Scientist: The target is a phage gp6-like head-tail connector protein from Bacilli: MISLKLVKQWLKIDWDEEDVILEFLIVSANSHLLGSGCVIPSVDSPDYQTYELAVLMLVSHWYNNRTGVDDMNDILSKPLTYGIQDLILKLKAIPKPILGDIHA

The starting antibody Fv is: VH: QVQLQETGGGLVQPGASMKLSCKASGFTFTDGNYYWVRQRPGQGLEWVAWIFPYSGSTDYNDKVKGRATITRDTSSNTAYLQMSSLTSEDTAVYYCARKFITEYYWGQGTTVTVSS VL: DIVLTQTPLTLPVSPGQRATISCRASQSLRKIKFNALQWYQQKPGQPPKLLVYWATNLQSGVPARFSGSGSGTDFTLTIHPVEPEDFATYFCQQSYNKHRTFGGGTKLEIK

Where do they meet?

Colleague: Every structure and binding outcome here is a computed prediction, not a measurement. Numbering runs sequentially along each chain; H: and L: mark the antibody's heavy and light chains, and unprefixed residues are the target's. The heavy chain covers the N-terminal stretch from Met1 to Gln9 and reaches Asp16 and Glu23. The light chain lies against a largely hydrophobic helix face at Val20, Phe24 and Val27, and against Met72 and Asn73.

Scientist: The first step changes H:serine 57 to asparagine and H:lysine 99 to alanine. The serine grazes Asp16, and the lysine forms a salt bridge with Glu23. Is binding tightened or loosened?

Colleague: Greatly loosened, by the look of the prediction, with no reliable pose. Losing the salt bridge is a plausible cause, but neither substitution is tested alone.

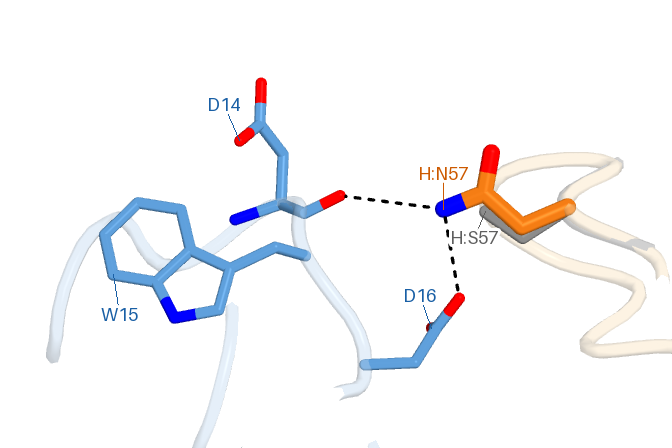
H:serine 57 to asparagine near Asp14, Trp15 and Asp16, with the old side chain gray, the new one orange and the target blue. Only one of the repeated predictions is pictured each time, with dashes for its possible hydrogen bonds; a bond that most other predictions lack is treated as absent in the text.

Scientist: Say we change H:tyrosine 54 to isoleucine and H:isoleucine 101 to lysine. The tyrosine rests on Lys5 and hydrogen-bonds to Gln9; the isoleucine nestles among Met1, Ser3, Leu4 and Glu23. Gain, loss or no real change?

Colleague: A large predicted loss, without a trustworthy pose. Removing the ring or placing a charge in a partly nonpolar nook could each be responsible.

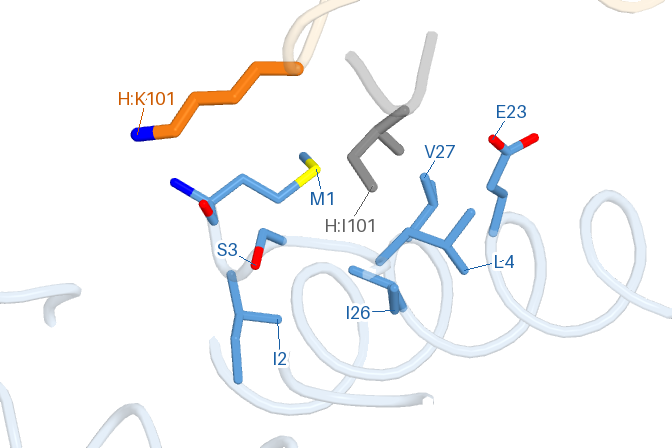
H:isoleucine 101 to lysine, overlaid on the earlier pose beside Met1, Leu4 and Glu23.

Scientist: Take H:tyrosine 54 to glutamate, again at Lys5 and Gln9, with H:phenylalanine 100 to serine, where the ring lies against Ser3. How does that compare?

Colleague: It is expected to bind more weakly, and its placement is uncertain. Any attraction between glutamate and Lys5 seems not to compensate for losing two rings. The starting antibody remains the working design.

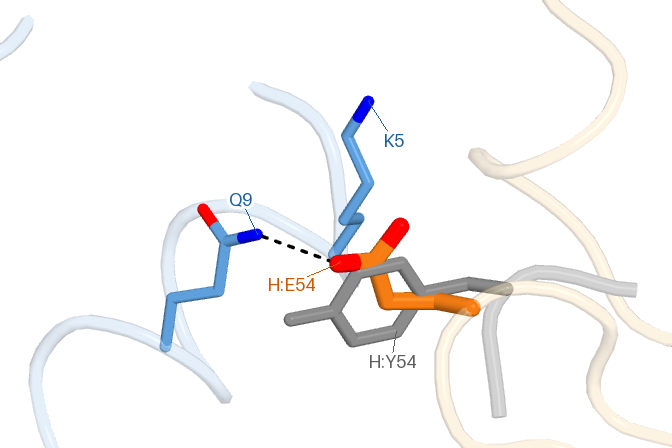
H:tyrosine 54 to glutamate beside Lys5 and Gln9.

Scientist: With H:tyrosine 54 to tryptophan alone, at those same contacts, is binding tighter or looser?

Colleague: Tighter, the model suggests, so this becomes the working design. Tryptophan gives up the hydrogen bond but packs against Lys8 as well as Lys5 and Gln9. Its broader ring probably covers more of the lysines' hydrocarbon stems.

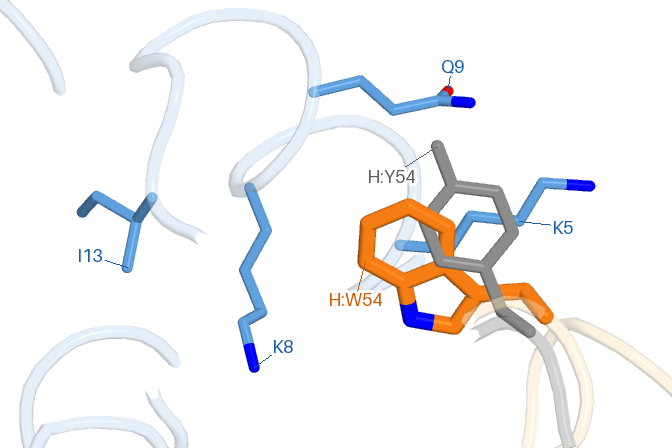
H:tryptophan replacing tyrosine 54 beside Lys5, Lys8 and Gln9.

Scientist: Suppose we change H:phenylalanine 100, on Ser3, to leucine. Gain or loss?

Colleague: A predicted loss. Leucine keeps no consistent contact with the target, although H:Ser57 gains a hydrogen bond to Asp16. The ring's reach probably matters, beyond simply being hydrophobic.

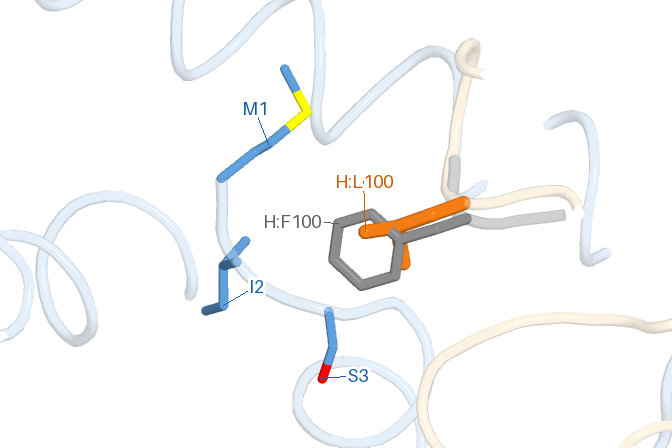
H:phenylalanine 100 to leucine near Met1, Ile2 and Ser3.

Scientist: Consider H:threonine 102 to valine with L:isoleucine 32 to leucine. The threonine skims Val27, while the isoleucine touches Ile21, Val69 and Met72. How does this variant bind?

Colleague: More tightly in the prediction, and both substitutions join the working design. Valine still only skims Val27, leucine lies against Asp70 and Met72, and H:Ser57 hydrogen-bonds to Asp16. These contacts don't clearly explain the gain or say which substitution earns it.

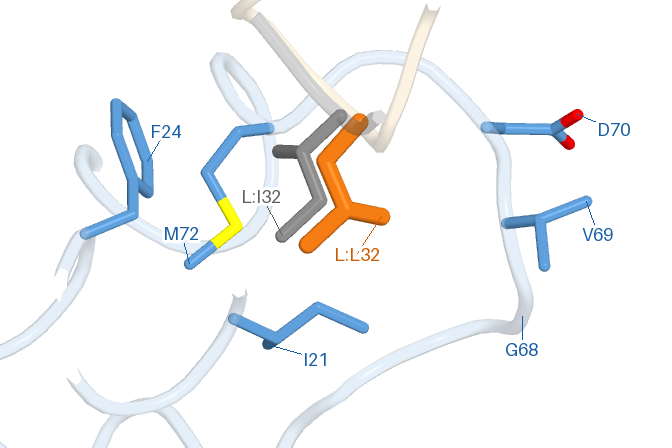
L:isoleucine 32 to leucine near Ile21, Val69, Asp70 and Met72.

Scientist: What about H:isoleucine 101 to glycine, in the nook by Met1 and Leu4, with L:leucine 32 to valine, at Asp70 and Met72? Tightened or loosened?

Colleague: Sharply loosened, it is predicted, with no dependable pose. Both side chains shrink, which may leave gaps at two parts of the interface.

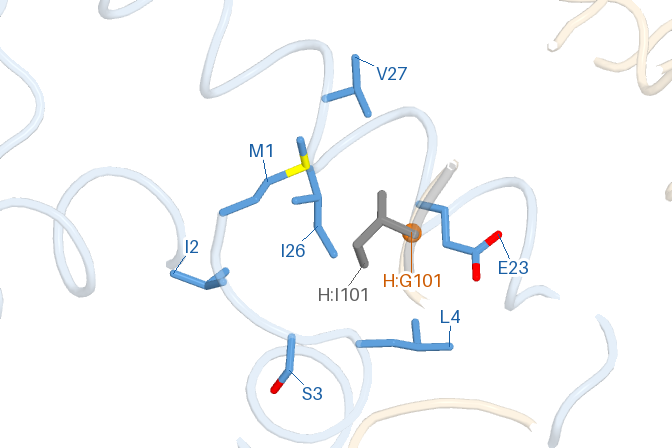
H:isoleucine 101 to glycine, overlaid on the earlier pose near Met1, Ser3, Leu4 and Glu23.

Scientist: Say we change that same H:isoleucine 101 to histidine, plus L:arginine 30, which has no lasting target contact, to asparagine. Gain or loss?

Colleague: A large computed loss, and the pose is unresolved. I suspect the polar ring fits the nook poorly, though the light-chain substitution could contribute.

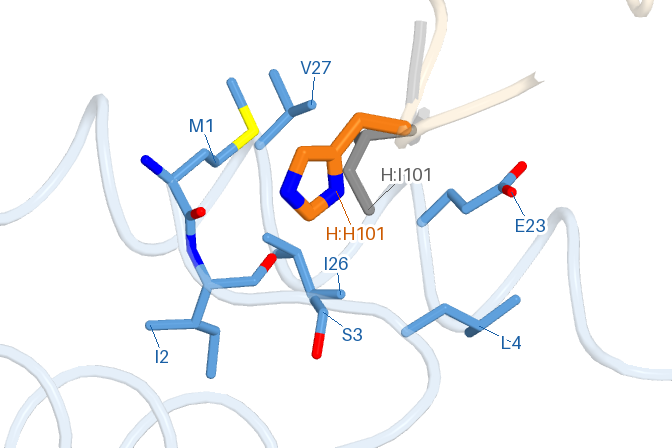
H:isoleucine 101 to histidine, overlaid on the earlier pose among Met1, Leu4 and Glu23.

Scientist: H:Asn33 only brushes Leu4 and Glu23. How does H:asparagine 33 to lysine compare with the working design?

Colleague: It is predicted to bind more tightly and is carried forward. The lysine forms a salt bridge with Asp19, so its length and positive charge apparently put a little-used position to work.

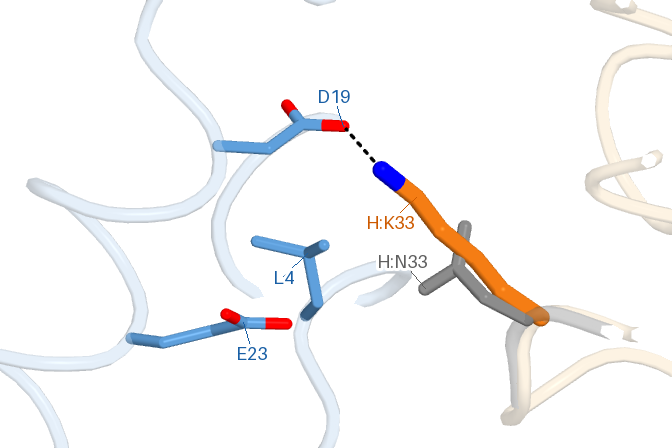
H:asparagine 33 to lysine beside Leu4, Asp19 and Glu23.

Scientist: With H:lysine 33 to arginine, at that Asp19 bridge, is binding tightened or loosened?

Colleague: Loosened, going by the model. Arginine also bridges to Asp19, so the contacts leave this unexplained. Perhaps its bulkier tip fits less comfortably.

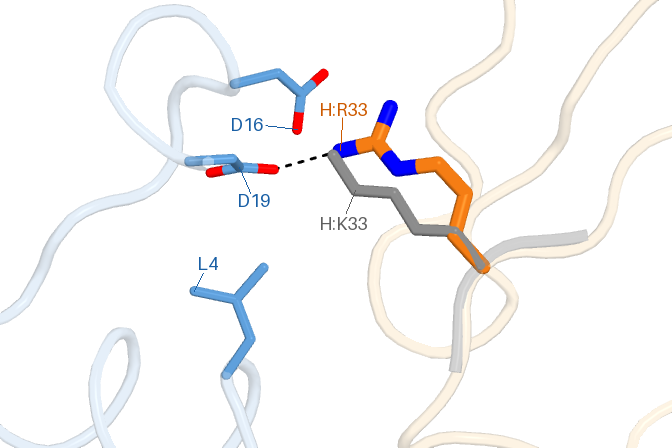
H:lysine 33 to arginine near Leu4, Asp16 and Asp19.

Scientist: Suppose we change H:tryptophan 54, lying across Lys5, Lys8 and Gln9, to glutamine. Gain or loss?

Colleague: A large predicted loss, leaving no credible pose. Glutamine can hydrogen-bond but offers no broad flat face, which supports aromatic packing as this position's job.

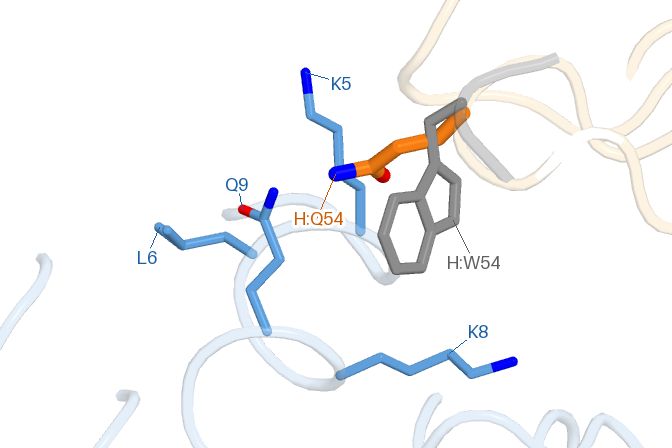
H:tryptophan 54 to glutamine, overlaid on the earlier pose beside Lys5, Lys8 and Gln9.

Scientist: H:Ser57 hydrogen-bonds to Asp16. Describe how H:serine 57 to glycine binds.

Colleague: About as well as the working design, in the prediction, so serine stays. Glycine hardly reaches Asp16, while L:Lys98 gains contact with Glu17. The hydrogen bond seems dispensable, or its loss is offset.

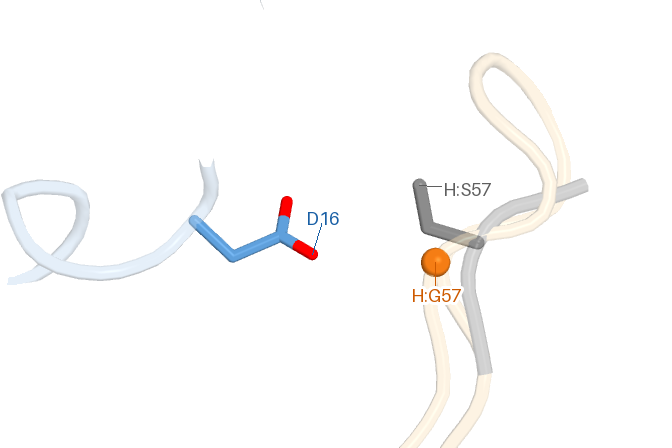
H:serine 57 to glycine beside Asp16.

Scientist: With H:lysine 33 to histidine, replacing Asp19's partner, is binding tighter or looser?

Colleague: Much looser, as modelled. Histidine instead hydrogen-bonds to the Asp14 backbone and rests on Trp15 and Asp16. H:Asp31 gains a salt bridge with Lys5, but H:Phe52 loses Leu4, H:Ser57 loses its bond to Asp16, and H:Ile101 loses Ser3. A shorter, mostly neutral side chain probably cannot hold Asp19, letting the interface shift.

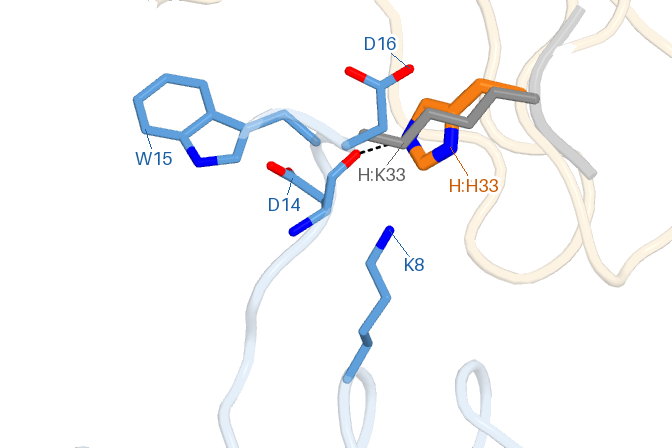
H:lysine 33 to histidine near Asp14, Trp15 and Asp16, with the old binder overlaid on the new pose.

Scientist: Say we change L:lysine 33 to arginine. The lysine touches Met72 and hydrogen-bonds to Asn73. Gain, loss or no real change?

Colleague: No real change is predicted, so lysine stays. Arginine keeps both contacts and adds Phe24. Either long hydrogen-bond donor appears to serve.

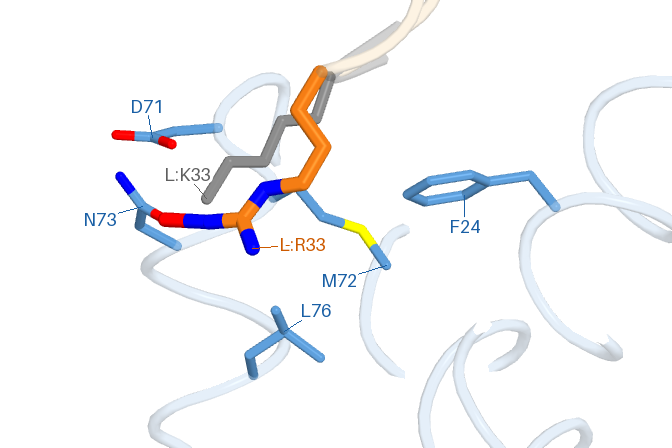
L:lysine 33 to arginine near Phe24, Met72 and Asn73.

Scientist: Take L:phenylalanine 34 to tyrosine with L:tryptophan 54 to arginine. The phenylalanine sits on Val20 and Phe24, the tryptophan on Glu23, Phe24 and Val27. How does that compare?

Colleague: It is expected to bind far more weakly, with no settled pose. Both substitutions bring polar groups to a greasy helix face, where burying them is probably costly.

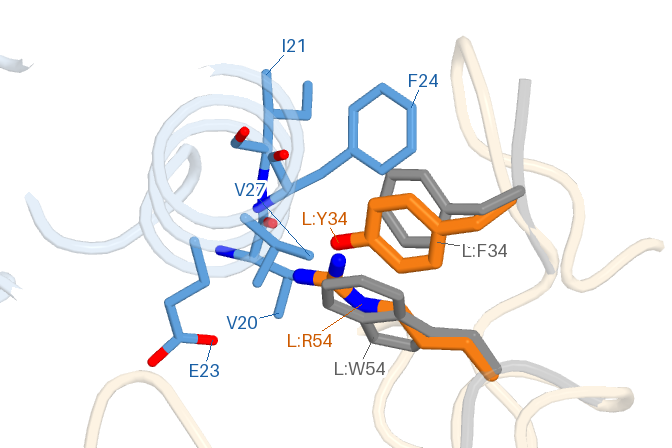
L:phenylalanine 34 to tyrosine and L:tryptophan 54 to arginine, overlaid on the earlier pose by Val20, Phe24 and Val27.

Scientist: Now pair L:tryptophan 54 to arginine, on that face, with L:lysine 98 to arginine. The lysine forms a salt bridge with Glu17. Tightened or loosened?

Colleague: Greatly loosened in the prediction, again without a reliable pose. Losing the tryptophan is common to both pairs, making it the likelier cause, though it is never isolated.

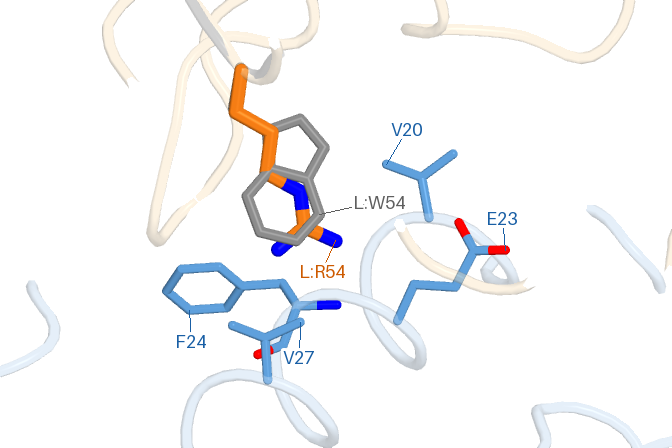
L:tryptophan 54 to arginine, overlaid on the earlier pose by Glu23, Phe24 and Val27.

Scientist: Suppose we change only H:isoleucine 101, against Met1, Ser3, Leu4 and Glu23, to serine. Gain or loss?

Colleague: A predicted loss. Serine makes just glancing contact with Met1, Glu23 and Val27, and is probably too small and polar to fill the nook.

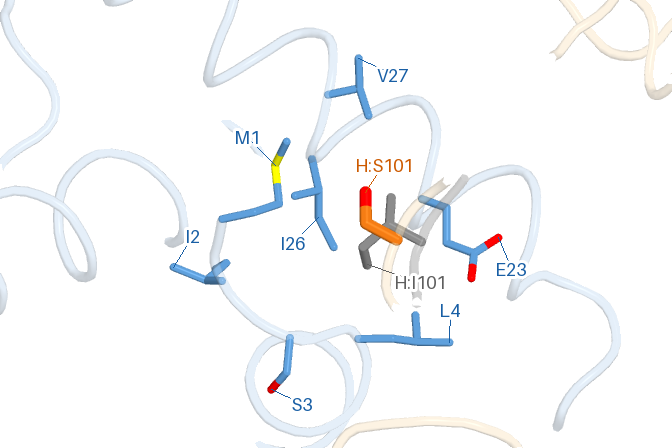
H:isoleucine 101 to serine near Met1, Glu23 and Val27.

Scientist: And how does H:isoleucine 101 to arginine, in the same nook, compare?

Colleague: It binds far more weakly by prediction, and no convincing pose emerges. Despite nearby Glu23, a long charged side chain seems unable to replace compact hydrophobic packing.

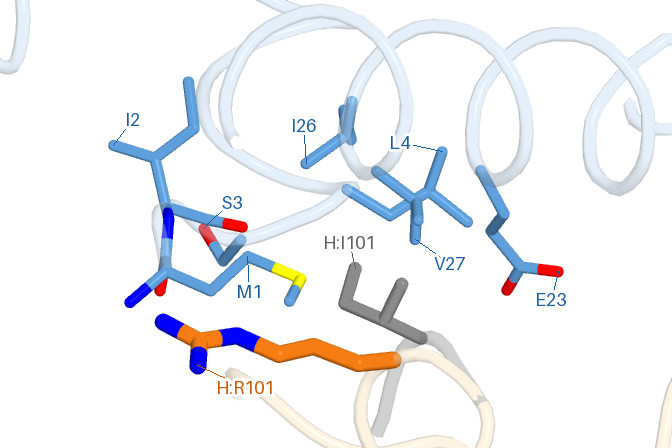
H:isoleucine 101 to arginine, overlaid on the earlier pose near Met1, Leu4 and Glu23.

Scientist: Which design comes out best overall?

Colleague: The one combining H:tyrosine 54 to tryptophan, H:threonine 102 to valine, L:isoleucine 32 to leucine and H:asparagine 33 to lysine. Its predicted binding is far better than the starting antibody's, with a confidently modelled interface in which L:Leu32 now rests on Phe24.

Its sequence is: VH: QVQLQETGGGLVQPGASMKLSCKASGFTFTDGKYYWVRQRPGQGLEWVAWIFPWSGSTDYNDKVKGRATITRDTSSNTAYLQMSSLTSEDTAVYYCARKFIVEYYWGQGTTVTVSS VL: DIVLTQTPLTLPVSPGQRATISCRASQSLRKLKFNALQWYQQKPGQPPKLLVYWATNLQSGVPARFSGSGSGTDFTLTIHPVEPEDFATYFCQQSYNKHRTFGGGTKLEIK

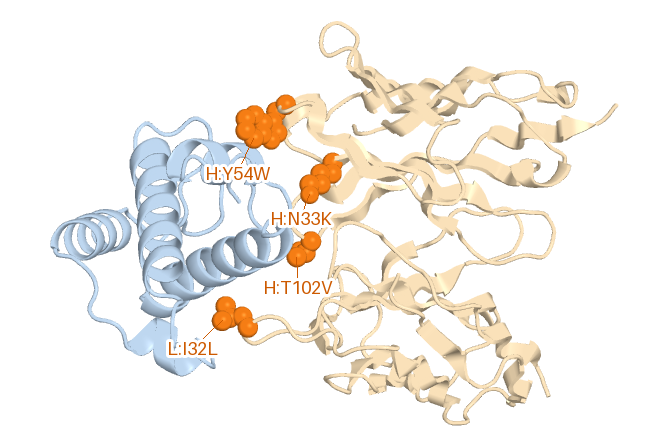
The final complex, with the target pale blue, the binder pale orange and the substituted side chains as orange spheres.

Scientist: So what does this target want from a binder?

Colleague: The predictions favor hydrophobic packing supported by well-placed lysines. They prefer tryptophan at H:54 over Lys5, Lys8 and Gln9, phenylalanine at H:100 against Ser3, and isoleucine at H:101 by Met1 and Leu4. At H:33, lysine specifically is favored for pairing with Asp19.

On less direct evidence, they favor keeping L:Phe34 and L:Trp54 on the helix face around Phe24, H:Lys99 with Glu23, L:Lys98 with Glu17, and the pair H:Val102 and L:Leu32. H:57 tolerates glycine, and L:33 tolerates arginine. Avoid stripping away the aromatic rings, shrinking or charging H:101, or assuming that a nearby opposite charge will repay lost packing.